Researcher: The target is a NUDIX domain-containing protein from a Candidatus Diapherotrites archaeon.

Target sequence: MDGKYLMQNAETKIIVCVIKCKEKYLILKGAPWMKTYPNLWSIVTGKIEDNESPRQAAEREMVEETGQKPITIKEGRVFANKIKIGDYLVHTFLCEIESEKIRITGEHIAFKWVKPNEIFDHKTIPELEQDFKAAGVDAGKPVQQKLF

Starting nanobody, numbered sequentially along the chain: DVQLVESGGGLVNPGGSLRLSCAASGRTSRIPIDGWFRQAPGKEREFVVAIEGDETYNDAVSLEGRFTISRDNAKNTVYLQINSLRPEDTAVYYCASVISPKGSDDQDPNPPFYWGQGTLVTVSS

Computed backbone of the complex, before any changes:
């Protein structure tokens, strides 16, 4: 058991979308005015509304955050994440889109398309490796100690 | 719809200063986040600075203390003071505005940026 648990008091269910175009992945830099993880590189996330499934929420967030409908959506693992303000149940997805053109919203100030081995050359949120892994993507973080 | 109009760009010598203005119209009653981005020739648009009420948001690496944002609420105008101008500051400067996402999850969870058309700053080399 990976530490995942069902919580009757879980207050928030969210989706996380790992977004792929060809051989690159999308990362988005959180705006400095955000409460959570300002100035850190992250991915598309969003709350699941009461009247929608996790997949429906992922499709909605993809259009809202990227301006594109995904050509494929693959469900990844579900896990629980515990943070200071509450418990989150996280539904992960691997989403492919046709174009690298992105229209960011006010939650972010920049975006980049990176190869898997470039992701952790950036200052990222702590959960990013877990999010990629749960979506079925090995970011290929090399053994950085050996590079010296 | 929020409309943003930048002004104050021009040609300046290295070491000079400019004050850019961004006049806004069509705002709602909520306090916005207003800011400045810039795009140098051949580069991606990058964040410079923003203001929300009394708070200032900076990119610490890019600022070096030469960029100061201010807001005149009575005139609904945001200013960018740029001092000690360098050739690498040559760019189109864009005013941008967004309603703060911190309290918008229930009302507007994905607030769009509103953008001005840009004002060109050229620092002679």
């Amino acid at each position: 058991m990976d530490g995942k648990y069902l919580m009757q008091n879980a207050e928030t269910k969210i989706i996380v979308c790992v977004i792929k175009c060809k051989e690159k992945y999308l990362i988005l830099k959180g705006a400095p005015w955000m409460k959570t993880y300002p100035n850190l590189w992250s991915i598309v996330t969003g709350k699941i509304e009461d009247n929608e499934s996790p997949r429906q929420a992922a499709e909605r967030e993809m259009v809202e955050e990227t301006g594109q409908k995904p050509i494929t959506i693959k469900e990844g693992r579900v896990f629980a994440n515990k943070i200071k303000i509450g418990d989150y149940l996280v539904h992960t997805f691997l989403c492919e889109i046709e174009s690298e053109k992105i229209r960011i919203t006010g939650e972010h100030i920049a975006f980049k398309w990176v190869k898997p081995n470039e992701i952790f050359d950036h200052k990222t949120i702590p959960e990013l490796e877990q999010d990629f892994k749960a979506a079925g993507v090995d970011a290929g973080k090399p053994v950085q100690q050996k590079l010296f | 719809d929020v409309q943003l109009v930048e002004s104050g760009g021009g040609l300046v010598n290295p070491g000079g200063s400019l004050r850019l203005s961004c006049a806004a119209s069509g705002r709602t009653s909520r306090i916005p986040i207003d800011g400045w981005f810039r795009q140098a020739p051949g580069k991606e648009r990058e964040f410079v600075v923003a203001i929300e009420g009394d708070e200032t948001y900076n990119d610490a690496v890019s600022l070096e203390g030469r960029f100061t944002i201010s807001r005149d609420n009575a005139k609904n105008t945001v200013y960018l003071q740029i001092n000690s101008l360098r050739p690498e500051d040559t760019a189109v400067y864009y005013c941008a505005s967004v309603i703060s996402p911190k309290g918008s999850d229930d009302q507007d969870p994905n607030p769009p940026f509103y953008w001005g058309q840009g004002t060109l700053v050229t620092v002679s080399s």

All structures and binding changes here are computed rather than measured.

In the binder's CDR1, I33 rests against the target's W33. What does I33->R do to complex formation?

Modeller: Complex formation is predicted to be strongly disfavoured, and no reliable binding arrangement emerges. A long, charged side chain probably fits poorly where the compact isoleucine meets the tryptophan ring. The starting design stays the current lead.

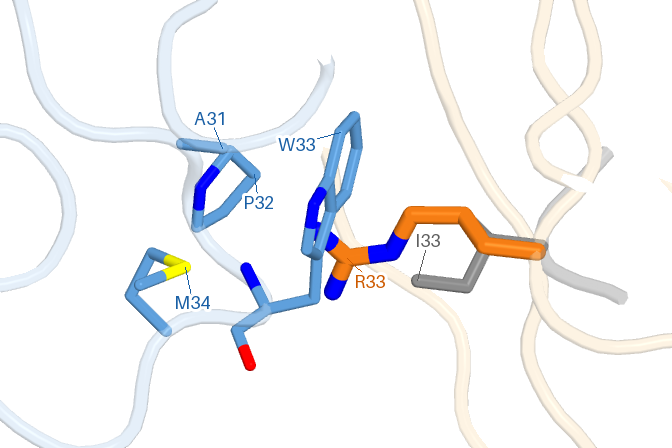
I33->R overlaid on the starting pose near target P32, W33 and M34, with the old side chain gray, the new one orange and the target's residues blue. Only one of the repeated predictions is pictured each time, with dashes for its possible hydrogen bonds; a bond that most other predictions lack is treated as absent in the text.

Researcher: Could I33->L, at that same contact with target W33, boost binding?

Modeller: No, it likely reduces binding sharply, again leaving the placement uncertain. Leucine is as hydrophobic as isoleucine but branches differently, so shape may matter in these surroundings. The lead is unchanged.

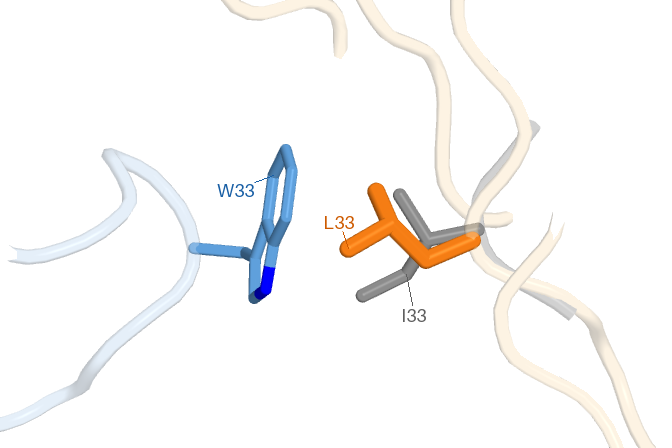
I33->L overlaid on the starting pose beside target W33.

Researcher: In CDR3, P111 makes a backbone hydrogen bond with target G106, and F113 lies against target W33, I104, T105 and G106. How does P111->G/F113->W rate for affinity?

Modeller: Positive, most likely, and this mutant becomes the current lead. G111 keeps the backbone bond, while W113 keeps the packing and adds hydrogen bonds to the backbone of target T105 and H108. The binder shifts, so that its P109 bonds backbone to backbone with target E107 and its D108 comes near that residue's like charge. Tryptophan offers a ring NH that phenylalanine lacks, and glycine may let the loop settle, but their contributions cannot be separated.

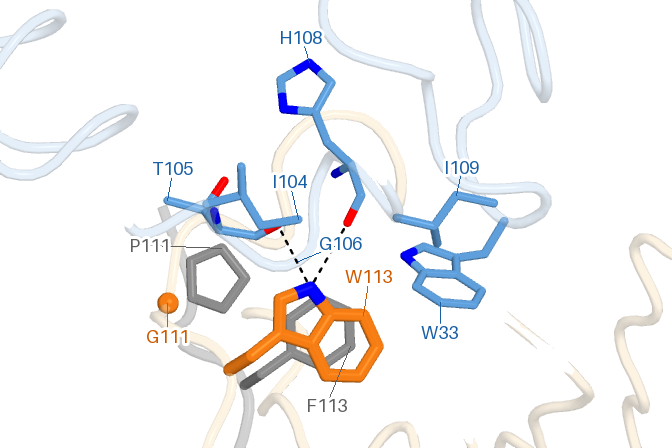
P111->G/F113->W with target W33, I104, T105, G106, H108 and I109.

Researcher: E52 in CDR2 only grazes target W33. What is the expected outcome of E52->L?

Modeller: Probably improved binding, so it is carried forward. L52 now sits against the tryptophan, which plausibly prefers a hydrocarbon surface to a carboxylate. Elsewhere, binder P112 meets target R103, W113 gains a backbone bond with target I104, and binder D108 no longer crowds target E107.

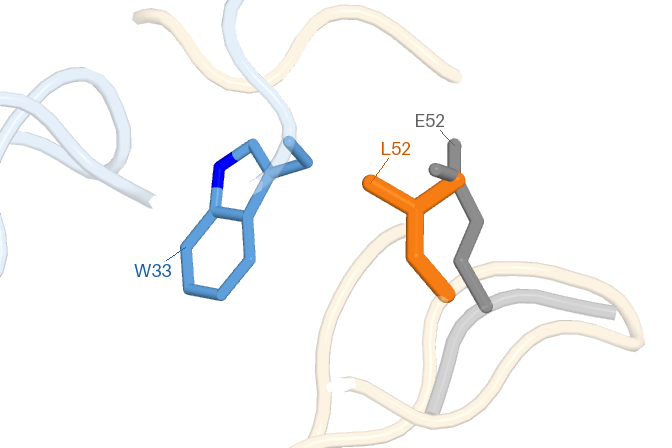
E52->L beside target W33.

Researcher: Binder I33 still touches target W33, and P112 in CDR3 touches target R103. How does I33->L/P112->H affect complex formation?

Modeller: It is predicted to be favoured, and both mutations enter the current lead. L33 keeps the tryptophan contact. H112 hydrogen-bonds to the backbone of target E64 and R103 and lies along R103, I104 and T105. Binder P109 also reaches target W33, while V98 leaves target G106. Histidine's wider reach may help, though neither mutation is isolated here. Leucine at 33 fared badly in the starting design, so its effect seems to depend on its surroundings.

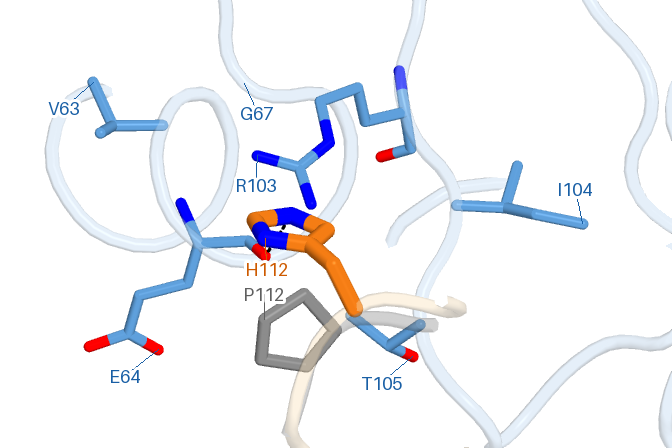
P112->H among target V63, E64, G67, R103, I104 and T105.

Researcher: Binder L52 contacts target W33. Binder P109 contacts target W33 and G106, with backbone bonds to G106 and E107. Could L52->R/P109->L strengthen binding?

Modeller: No, binding likely stays level, and the lead stands. Both new residues still touch target W33. L109 keeps its contacts with G106 but loses the bond to E107, and binder V98 returns to G106. Arginine's hydrocarbon stem may stand in for leucine against the ring, although opposing effects could also be cancelling.

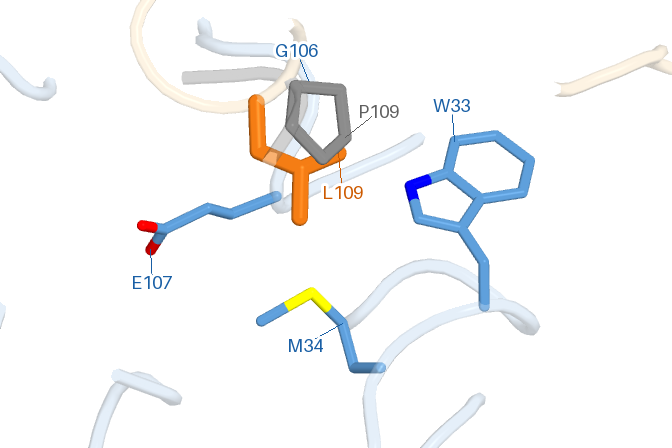
P109->L near target W33, M34, G106 and E107.

Researcher: Y57 in CDR2 covers target P32 and W33, and binder G111 bonds to the backbone of target G106. Is Y57->V/G111->M positive, negative or null for affinity?

Modeller: Strongly negative, most likely, so it is set aside. V57 makes no lasting contact. M111 keeps the backbone bond, but binder P109 comes away from target W33 and G106, while framework E44 picks up target K112. Valine is probably too short to replace the aromatic ring, and methionine may also disturb the loop.

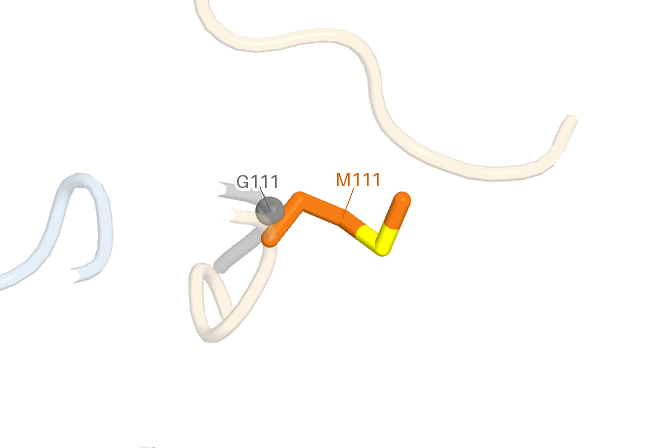
G111->M, with no target residue near enough to be drawn.

Researcher: Binder L33 and L52 both lean on target W33. What is expected from L33->W/L52->I?

Modeller: Probably much diminished binding, with no dependable pose, and neither mutation is kept. A bulky ring at binder position 33 could crowd the target's tryptophan, and isoleucine's branching near the backbone could alter the fit at 52. Either might be responsible.

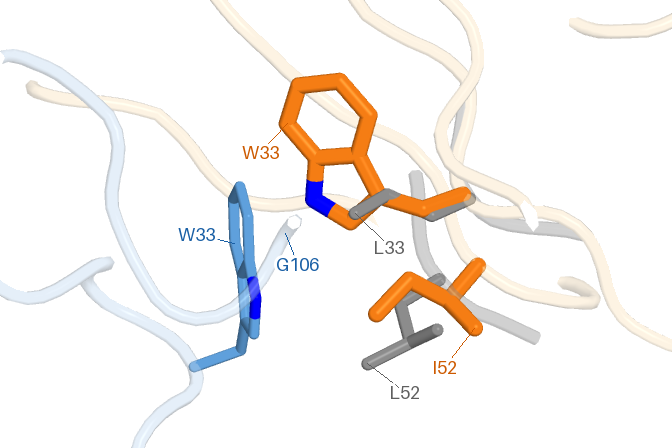
L33->W/L52->I overlaid on the lead's pose near target W33 and G106.

Researcher: A50 in CDR2 touches target W33, and binder P109 lies against W33 and G106 and bonds to G106 and E107. What does A50->L/P109->L do to the complex?

Modeller: Its formation is predicted to be heavily disfavoured, with no convincing placement, so the lead holds. P109->L was tolerated alongside L52->R, which makes A50->L the likelier cause. There may be room for little more than a methyl group beside the tryptophan.

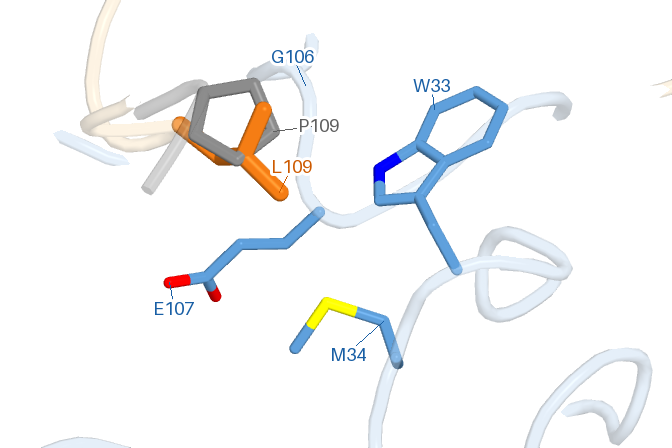
P109->L shown with target W33, M34, G106 and E107.

Researcher: Binder H112 bonds to the backbone of target E64 and R103 and rests on R103, I104 and T105. Could H112->I boost binding?

Modeller: No, binding likely stays about the same, and the lead keeps histidine. I112 retains only the packing against target R103. The lost contacts do not explain a level result, which suggests that histidine's hydrogen bonds are dispensable.

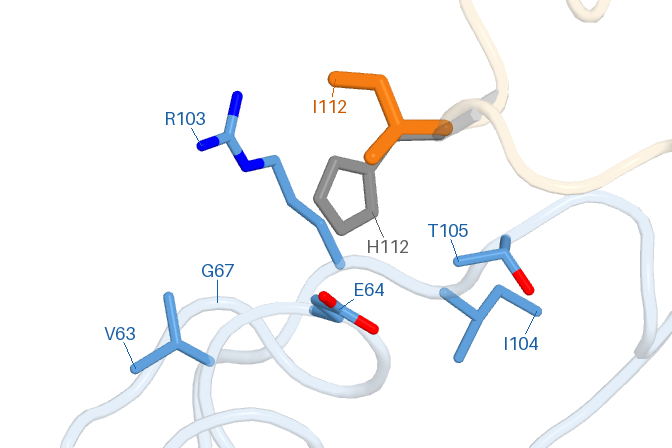
H112->I among target V63, E64, G67, R103, I104 and T105.

Researcher: Take binder Y57, against target P32 and W33, and G111, bonded to target G106. How does Y57->T/G111->D rate for affinity?

Modeller: Most likely very negative, with no settled pose, so the lead is retained. Threonine would cover far less than tyrosine does, and aspartate would bring a negative charge to a loop that runs by target E107. The pair cannot tell us which matters more.

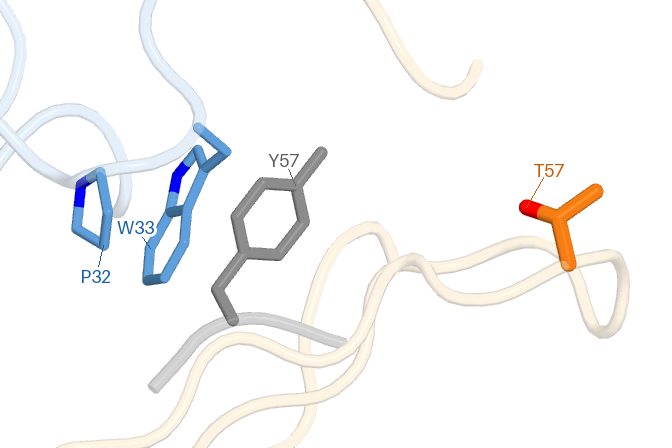
Y57->T overlaid on the lead's pose beside target P32 and W33.

Researcher: N58 in CDR2 has no consistent contact with the target. What is the expected outcome of N58->Y?

Modeller: Probably unchanged binding, and it is not adopted. Y58 finds no regular partner either. An aromatic ring presumably adds little where it does not meet the target.

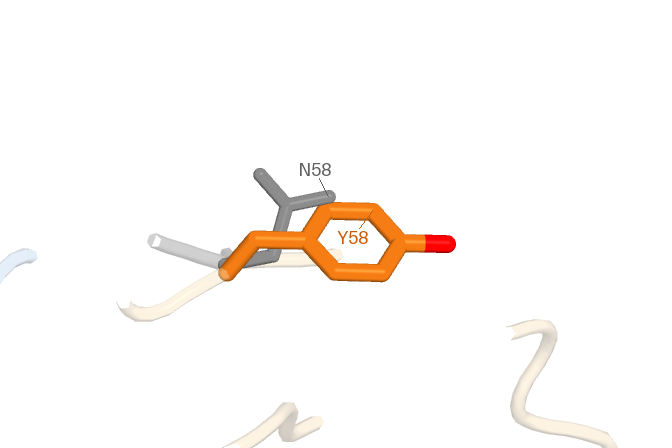
N58->Y, with no target residue within drawing range.

Researcher: Binder G111 bonds to target G106, while H112 bonds to target E64 and R103 and lies along R103 to T105. How does G111->L/H112->Q affect complex formation?

Modeller: It is predicted to be strongly disfavoured, without a trustworthy pose, and the lead stays. Position 112 accepted isoleucine, so suspicion falls more on leucine at 111, which may hinder the loop's shape. Every replacement of G111 so far has come with a second mutation, however, so this remains an inference.

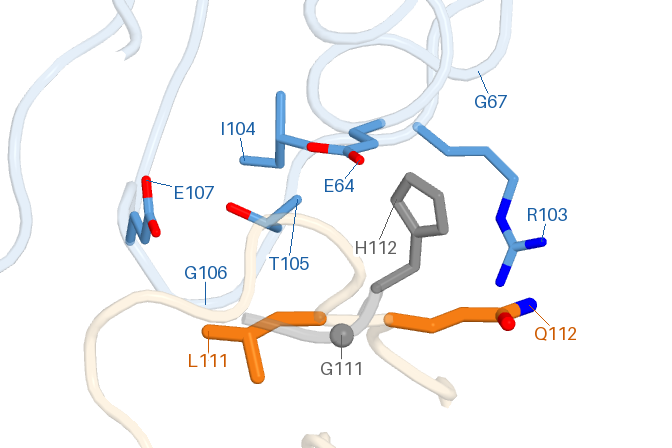
G111->L/H112->Q overlaid on the lead's pose near target E64 and R103 to E107.

Researcher: Binder P109 touches target W33 and G106 and bonds to the backbone of G106 and E107. Could P109->H improve binding?

Modeller: No, binding likely holds level, leaving the lead as it is. H109 preserves all those contacts, though binder H112 slips off target T105. Bonds made through the backbone can survive a side-chain swap, which may explain the tolerance.

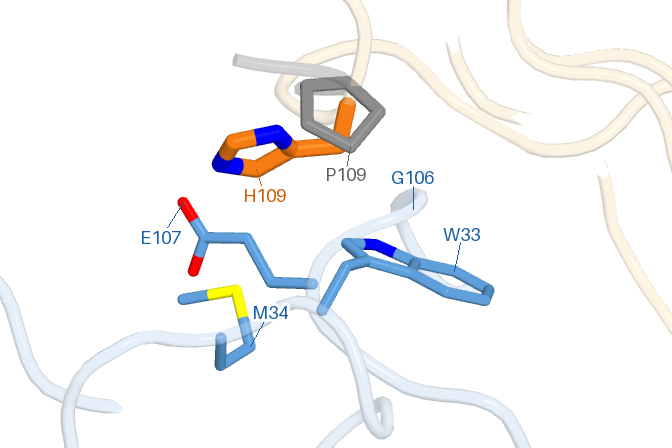
P109->H near target W33, M34, G106 and E107.

Researcher: Binder L33 rests on target W33, and Y114 in CDR3 just brushes target R103. How would you rate L33->Q/Y114->F for affinity?

Modeller: Negative, most likely, so it is not kept. Neither Q33 nor F114 holds a contact, and binder P109 loses target W33 and G106. Binder V98 does reach target G106, and N110 reaches target E64. Polar glutamine probably makes a poorer neighbour for the tryptophan, though losing the tyrosine hydroxyl may contribute.

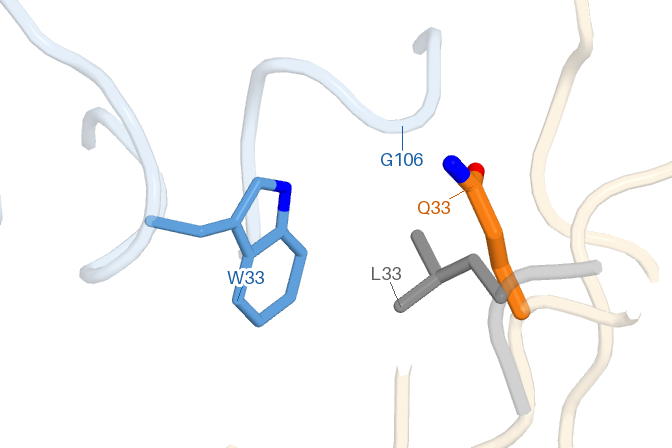
L33->Q near target W33 and G106.

Researcher: Which design comes out best overall?

Modeller: The one carrying I33->L/E52->L/P111->G/P112->H/F113->W. It is predicted to bind far better than the starting design, with a confidently modelled interface.

Final sequence: DVQLVESGGGLVNPGGSLRLSCAASGRTSRIPLDGWFRQAPGKEREFVVAILGDETYNDAVSLEGRFTISRDNAKNTVYLQINSLRPEDTAVYYCASVISPKGSDDQDPNGHWYWGQGTLVTVSS

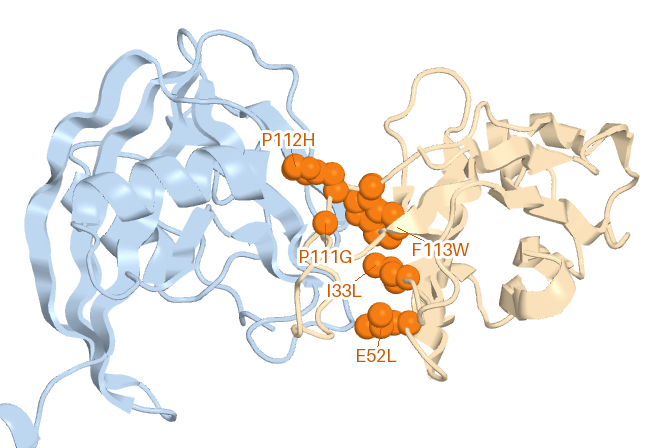
The whole final complex, with the target pale blue, the binder pale orange and the side chains that differ from the start as orange spheres.

Researcher: What does this target want from a binder?

Modeller: The predictions favour a close, largely nonpolar enclosure for target W33, made by binder L33, F47, A50, L52, Y57, P109 and W113. Framework F37 and F47 also cover target I109. The preference seems to be for a medium aliphatic residue at binder position 33, with the best shape depending on context, a small one at 50 and an aromatic at 57. At 52, leucine is favoured over glutamate, and arginine appears tolerated.

They also favour a CDR3 that hydrogen-bonds to the target's backbone from R103 to H108. The best design has glycine at 111 and a tryptophan at 113 that both packs and bonds. Binder positions 109 and 112 are more permissive, and tyrosine at 58 adds nothing evident.

The predictions argue against arginine at binder position 33. From paired mutations, and so less certainly, they also argue against glutamine or tryptophan there, extra bulk at 50, a short side chain at 57, and methionine, leucine or aspartate at 111.